# Fitting a minibinder to the greasy pocket of a DUF4440 protein

The chemical problem at this site is to bury oily surface without stranding the polar groups around it. The target, a DUF4440 domain-containing protein from Xanthobacteraceae, offers a pocket lined with leucines, phenylalanines and alanines, and edged with acidic and other polar side chains. The binder has 68 residues, arranged as three helices and a C-terminal tail. All structures and outcomes here come from computation, and none has been measured.

Target sequence: MSDKAPADDDRTGDSRADDLAGVETAERRLRDAALHGDVAALDELLADDLIFVDQTGQFLSKEDDLAMHRTGALKLGALRFSDYRLRLLSPGVVLVVLRADASGRAAGEPFDAALRFSRVWRFEAGRWRVASAHSTFIA

Starting binder: MLSEEDREEIIREVREFRAKMRAKNLPLEELDERAREVVREIARKYPDEEDRREARNLAVIYLIPLPV

Backbone model:
């Protein structure tokens, strides 16, 4: 049997560039969905087995994240992503690190915060979904 | 403008509240009502309006999860 798996042929620079571009588009969709409380879009963009650690150090599930929007416990008024760093970790797996500037209302009060996010996007069943996320305060 | 000591106290108080609420395993709506109460209680300690606004913001962002 002389056949070899042509791993590099299946993983050309164009294929890797497609993954990075796909995640850039998915990040824009995520930002828009979160800003507008679009639970249906968020349901598509978050993996069912999401592991999320928020800025307070707490573990949250996908349903916890969706519920914050669905119930109106939090309403974003502005959300801006900047300082992007993207890394293709393997085909269909992209790390994004970015700054998020968020403001809105929660607990009956206006708020504003700056956060550093780390998100791992995974391509599954024809779409990009966030499989892991972690945030911390930017002082 | 809040001192560093004031900020640390607010954060400590919020963390104690969160630990207490986790033990009760309350529904989200009830947690929201209790969160509103504690934010108001913390803010009331700071009579200066600029300090109070800052205290409210700090209490909110250390108390309420911000989404993915």

In the starting model, the tail reaches into the pocket while the helices rest around its rim. Each trial modifies the baseline, the best design so far, which changes only when a trial beats it. Substituted residues always belong to the binder.

## The helices and the base of the tail

Think of the first trial, Val60→Thr + Ile64→Met, as a predicted downgrade to binding. Val60, in helix 3, lies against target Ala106, Glu109 and Phe111, whereas threonine keeps only Phe111. Met64, at the base of the tail, preserves isoleucine's backbone hydrogen bond to target Gln55 and its contacts with Ala106 and Ala107. I suspect the new hydroxyl at 60 suits this largely nonpolar patch poorly.

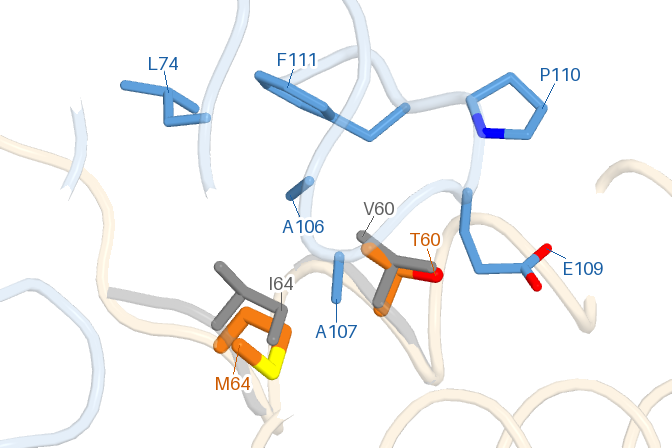
Ile64→Met and Val60→Thr near target Ala106, Ala107 and Phe111, with old side chains in gray, new ones in orange and target residues in blue. In every panel, a dashed line is a polar contact in that particular model; a bond that most other predictions lack is treated as absent in the text.

When introduced into this binder, Arg22→Ala + Lys24→Leu + Ile64→Met has essentially no effect on predicted binding. In helix 1, Arg22 only grazes target Gln58, and neither Ala22 nor either residue at 24 makes steady contact. Met64 again does isoleucine's job, which suggests that it is tolerated and strengthens the case against Thr60.

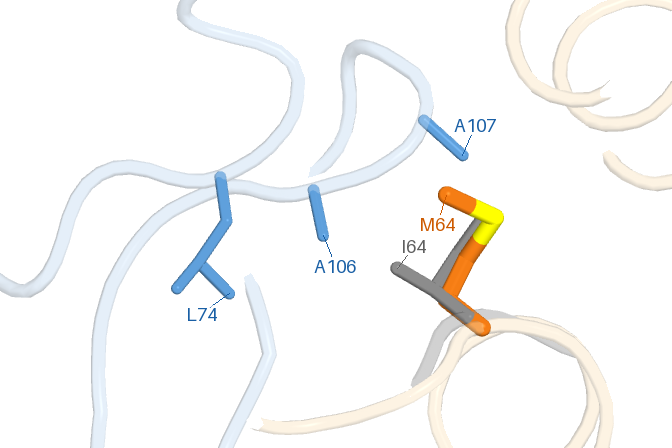
Ile64→Met beside target Leu74, Ala106 and Ala107.

Were the binder to take on Asp32→Asn + Arg36→Leu + Tyr62→Asn, the expected result would be little change in binding. In helix 2, position 32 gives up only glancing contacts, while Leu36 keeps target Ala107 and trades Gly108 for Glu109. Asn62, in helix 3, touches target Phe137 as tyrosine did. These rim positions seem accommodating.

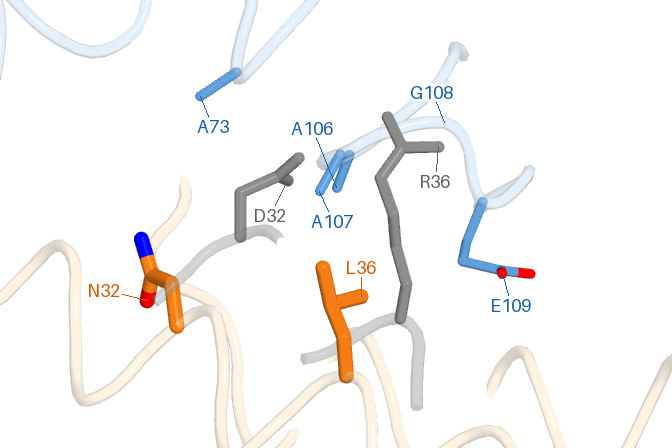
Arg36→Leu and Asp32→Asn near target Ala73, Ala107, Gly108 and Glu109.

In the presence of Leu28→Glu + Arg36→Pro + Val39→Ala, modelled binding appears diminished. All three sit in helix 2. Glu28 abandons leucine's contacts with target Ala67 and Thr71, Pro36 moves from Ala107 and Gly108 to Glu109, and Ala39 loses a marginal touch. A charge replacing a nonpolar contact and a proline straining the helix are both plausible culprits.

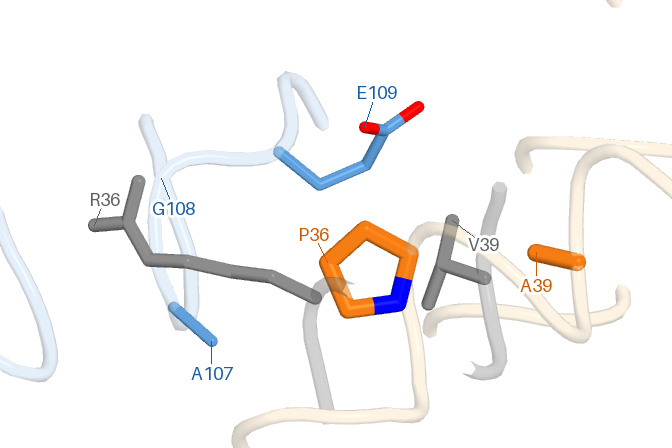
Arg36→Pro and Val39→Ala beside target Ala107, Gly108 and Glu109.

## The tail and its flanking contacts

Think of Ala35→Ile + Leu66→Thr as a large downgrade in predicted binding. Ile35, in helix 2, firms up a faint contact with target Ala107. In the tail, Leu66 nestles among target Gln55, Phe111 and Leu115, whereas threonine still hydrogen-bonds to Gln55 but no longer reaches Phe111. A short, polar side chain probably leaves this greasy space underfilled.

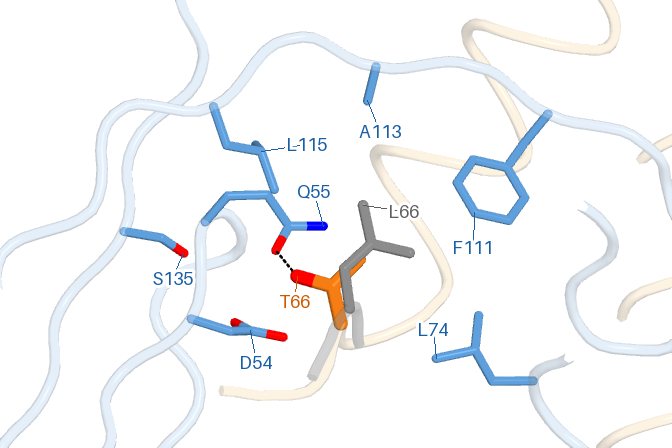
Leu66→Thr among target Gln55, Phe111 and Leu115.

When introduced together, Arg22→Ala + Asn57→Ser impairs computed binding. Ala22 again loses only a brush with target Gln58. Ser57, in helix 3, keeps asparagine's hydrogen bond to the backbone of target Asp112 and even adds contact with Phe111, although binder Arg36 and Ile64 each shed a contact. Ala22 was tolerated earlier, so serine is the likelier cause, but its own contacts do not explain why.

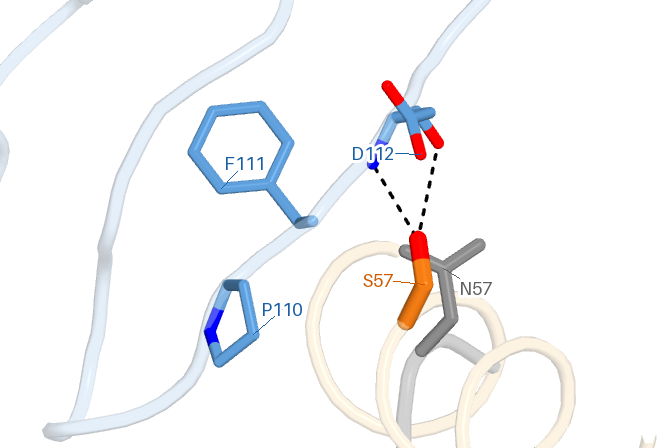
Asn57→Ser beside target Pro110, Phe111 and Asp112.

Were the binder to take on Val60→Ser + Pro65→Tyr + Leu66→Thr, the prediction would be a severe loss of binding. The complex cannot be modelled reliably, so there are no new contacts to interpret. Besides making two nonpolar side chains polar, this trial removes the tail proline that rests on target Asp54, Leu60 and Met68.

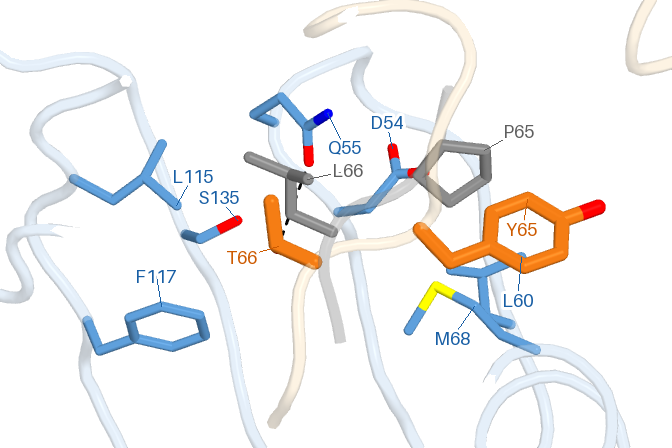
Leu66→Thr and Pro65→Tyr near target Asp54, Gln55, Leu60, Met68 and Leu115.

In the presence of Glu29→Asn + Leu66→Pro, predicted binding appears sharply diminished. Glu29, in helix 2, has only a faint contact with target Thr71 to lose. Pro66 retains target Leu115 but gives up Phe111 and Gln55, including the backbone hydrogen bond. Proline has neither an amide hydrogen nor leucine's reach, which likely accounts for the damage.

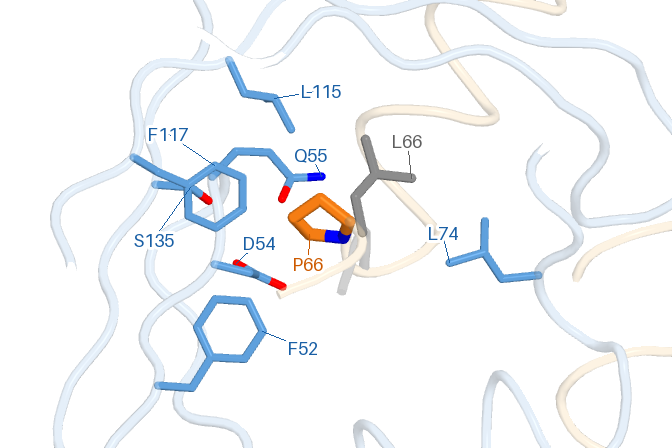
Leu66→Pro near target Gln55, Leu115 and Phe117.

Think of Arg18→Asn + Asp32→Leu + Ala35→Gln as a computed step down in binding. Arg18, in helix 1, lies against target Thr56 and hydrogen-bonds to it, whereas the shorter asparagine hardly reaches. In helix 2, Leu32 picks up target Met68, and Gln35 skims Gln58 instead of Ala107. The lost arginine contact may outweigh the new nonpolar one.

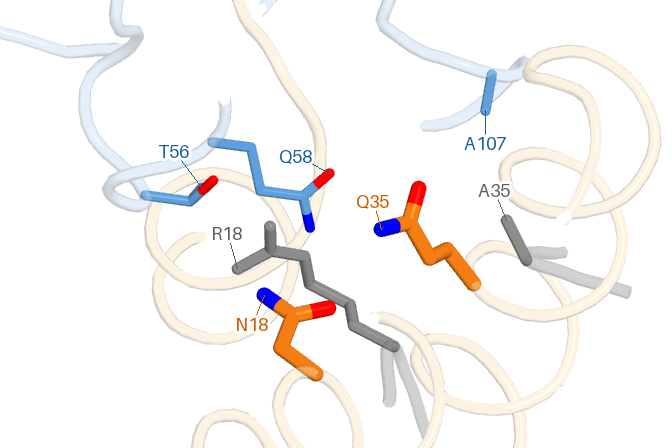
Arg18→Asn and Ala35→Gln with target Thr56, Gln58 and Ala107.

When introduced into the tail, Pro65→Trp + Leu66→Val impairs predicted binding. Trp65 keeps proline's partners and adds target Asp64, hydrogen-bonding to its backbone. Val66 holds Gln55 and Leu115 but loses Phe111. Valine is as nonpolar as leucine, so length may matter here, though losing proline's rigidity could also cost something.

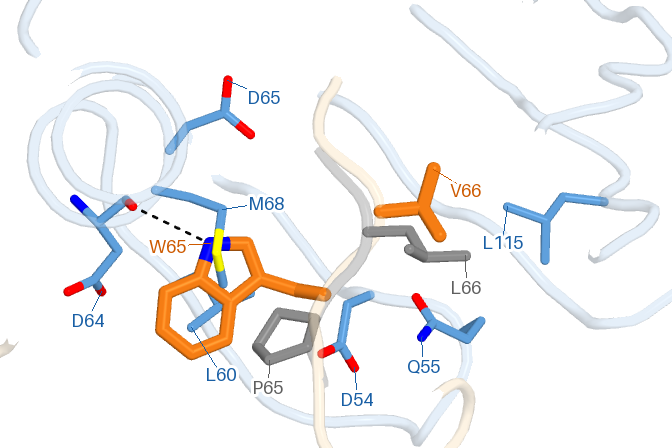
Pro65→Trp and Leu66→Val near target Gln55, Leu60, Asp64, Met68 and Leu115.

Were the binder to take on Arg18→Asn + Leu28→Tyr + Leu66→Ala, the modelled result would be a large loss of binding. Asn18 lets go of target Thr56, while Tyr28 keeps leucine's partners, Ala67 and Thr71. Ala66 preserves the backbone hydrogen bond to Gln55 but none of the packing, suggesting that this bond cannot stand in for a buried side chain.

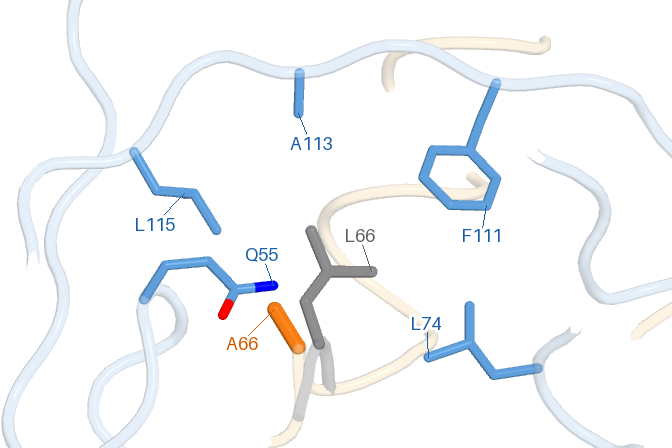
Leu66→Ala among target Gln55, Phe111 and Leu115.

## The pocket interior and the end of helix 3

In the presence of Ile61→Leu + Pro67→Phe, computed binding appears diminished. Leu61, in helix 3, keeps isoleucine's hold on target Gln55, Phe111 and Phe137 and adds Ala113. Pro67 sits against target His69 and Leu74, whereas phenylalanine leaves His69 and reaches in to Leu76, Leu79, Ala102, Leu115 and Phe117. These richer contacts do not explain the decline; perhaps the tail needs proline's stiffness, or position 61 prefers isoleucine's shape.

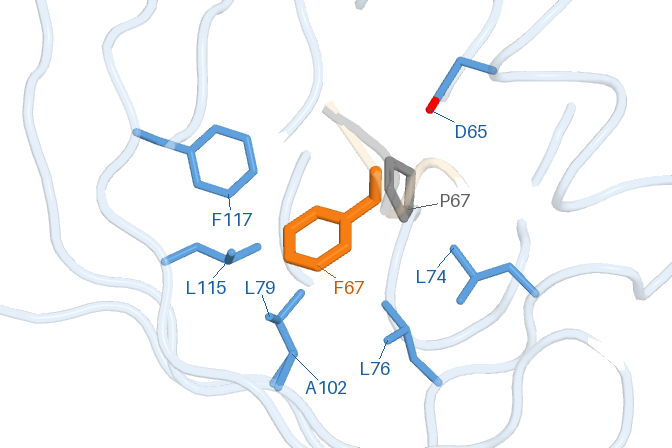
Pro67→Phe among target Leu74, Leu76, Leu79, Ala102, Leu115 and Phe117.

Think of Glu5→Gln + Tyr62→His + Ile64→Met as a predicted upgrade to binding. Position 5, in helix 1, stays clear of the target, His62 takes over tyrosine's contact with target Phe137, and Met64 keeps isoleucine's partners. The unchanged contacts offer no explanation, and no single substitution can take the credit. All three pass into the new baseline.

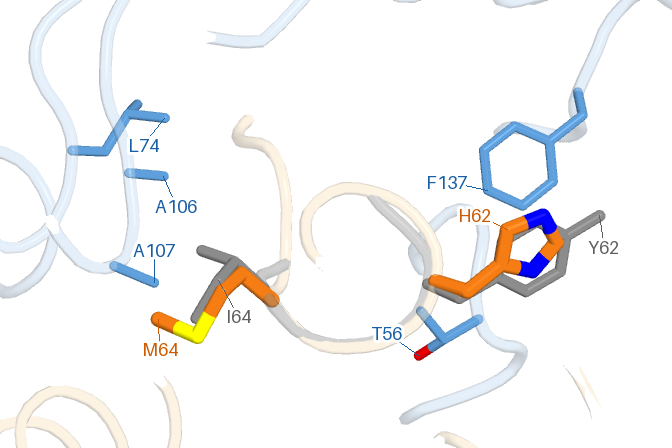
Ile64→Met and Tyr62→His near target Ala106, Ala107 and Phe137.

When introduced into this new baseline, Arg22→Ala + Val68→Phe improves predicted binding. The terminal Val68 contacts target Leu46, Phe52, Asp65 and Ala133, with a backbone hydrogen bond to Asp65. Phenylalanine instead settles among Leu76, Leu79, Ala100, Ala102, Leu115 and Phe117, and its backbone bonds to Arg119. Binder Pro67 shifts onto target Phe52 and Asp65 and gains a backbone bond to His69, while Leu66 loses its bond to Gln55. Ala22 now rests on target Gln58.

Neither earlier trial with Ala22 brought a gain, so I favor the aromatic ring as the cause, though it is never tested alone. It fills much the same hollow as Phe67 did, but with the proline intact. Both substitutions carry forward.

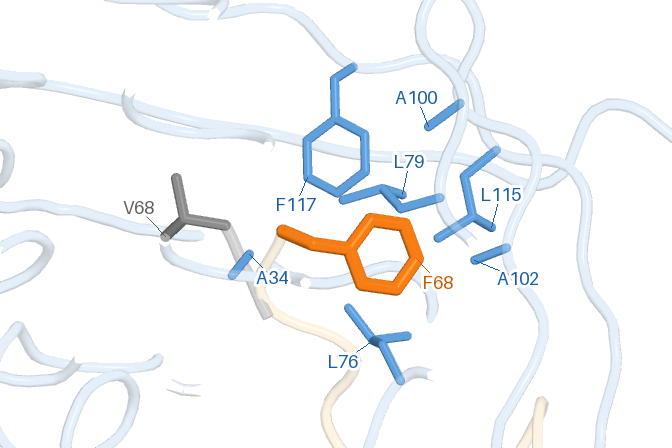
Val68→Phe among target Leu76, Leu79, Ala100, Ala102, Leu115 and Phe117.

## The rim and the side of the pocket

Were the binder to take on Ala35→Pro + Leu63→Phe, the expected result would be a steep loss of binding. Pro35 grazes target Ala107 as alanine did, and Phe63, in helix 3, loses a faint contact with Thr56. Farther off, binder Arg18 loses the salt bridge it makes to target Asp54 in this baseline, and both Arg18 and Ala22 leave Gln58. The proline or the bulky ring may disturb how the helices sit.

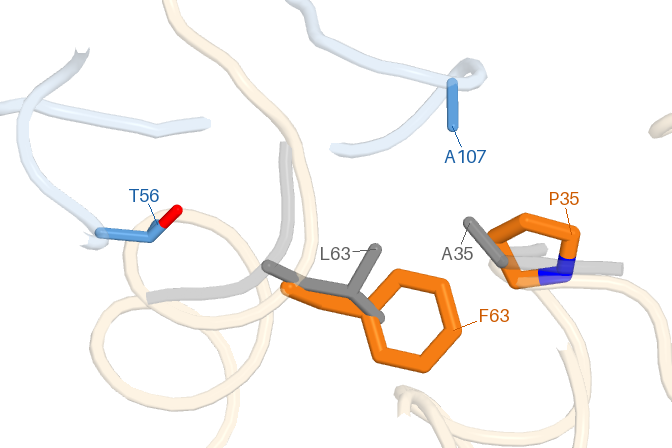
Ala35→Pro and Leu63→Phe with target Thr56 and Ala107.

In the presence of Ala35→Val + Val60→Leu + Ile61→Met, modelled binding appears greatly diminished. Val35 remains marginal, but Leu60 and Met61 both lose target Phe111, even as Met61 gains Ala113. The salt bridge from binder Arg18 also disappears. All three replacements are nonpolar, so shape seems to matter as well as greasiness.

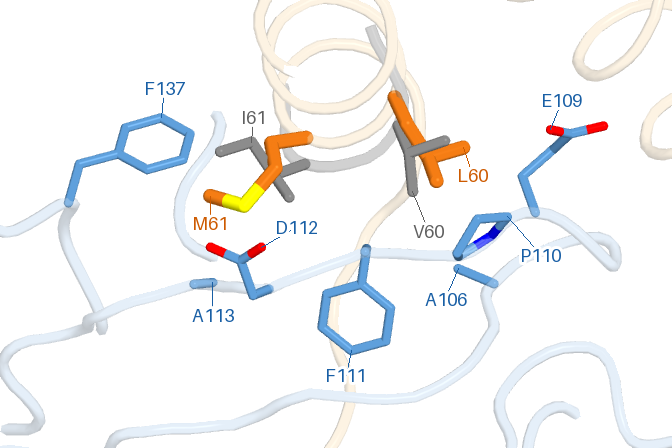
Ile61→Met and Val60→Leu near target Ala106, Phe111, Ala113 and Phe137.

Think of Arg15→Ser + His62→Asn + Leu66→Val as a downgrade in computed binding. Ser15, in helix 1, drops arginine's contact with target Thr56, while Asn62 keeps Phe137. Val66 regains the backbone hydrogen bond to Gln55 yet again misses Phe111, consistent with packing mattering more than that bond.

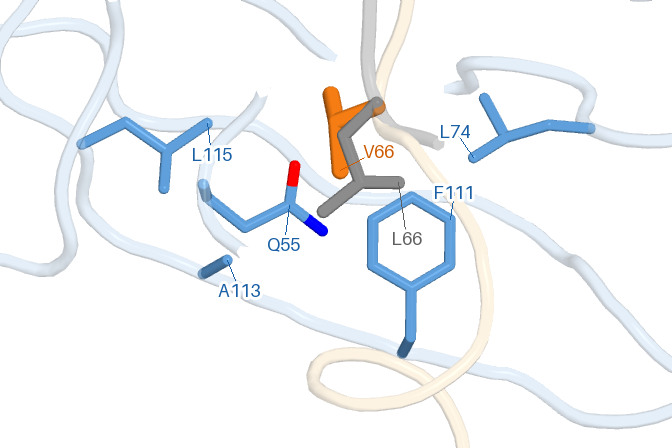
Leu66→Val among target Gln55, Phe111 and Leu115.

When introduced into the baseline, Asp32→Phe + Arg36→Glu + Leu66→Phe severely impairs predicted binding. Phe32 adds target Ala67 and Met68 to aspartate's contact with Ala73, while binder Leu28 loses those same two partners. Glu36 leaves target Gly108 and puts a negative charge near Glu109. Phe66 keeps leucine's contacts, restores the Gln55 bond and adds Leu74, Ala106 and Ala113. Charge repulsion or crowding could be responsible, so this trial alone does not rule out the larger ring at 66.

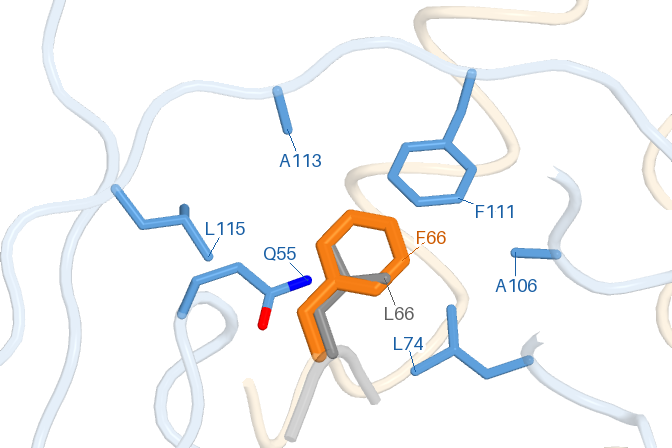
Leu66→Phe among target Gln55, Leu74, Ala106, Phe111, Ala113 and Leu115.

## What this target wants

The best design carries Glu5→Gln + Arg22→Ala + Tyr62→His + Ile64→Met + Val68→Phe. It is predicted to bind far better than the start, and its interface is modelled with confidence.

Final binder: MLSEQDREEIIREVREFRAKMAAKNLPLEELDERAREVVREIARKYPDEEDRREARNLAVIHLMPLPF

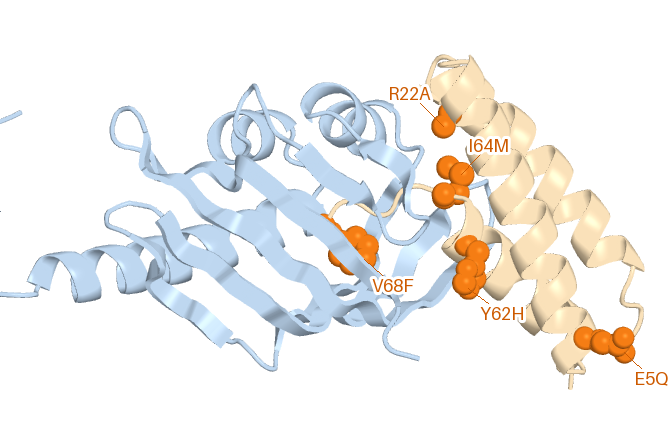
The whole final complex, with the target in pale blue, the binder in pale orange and side chains that differ from the start as orange spheres.

The predictions favor a nonpolar tail with closely fitted side chains. Binder position 68 suits a phenylalanine in the hollow around target Leu76, Leu79 and Phe117. Position 66 suits leucine, spanning target Phe111 and Leu115; every design that replaces it fares worse, though always with other substitutions present. Prolines are favored at 65 and 67, and methionine fits at 64.

Around the rim, the models favor binder Val60 and Ile61 against target Phe111, Asn57 at the Asp112 backbone, and Leu28 against Ala67 and Met68. A long, positive Arg18 suits target Asp54 and Thr56, while binder position 62 appears more forgiving.

The predictions argue against short or polar side chains at 60 and 66, prolines within helix 2, and negative charge near target Glu109. They also warn against adding bulk simply to gain contacts, since several designs touch new target residues and are still predicted to bind less well.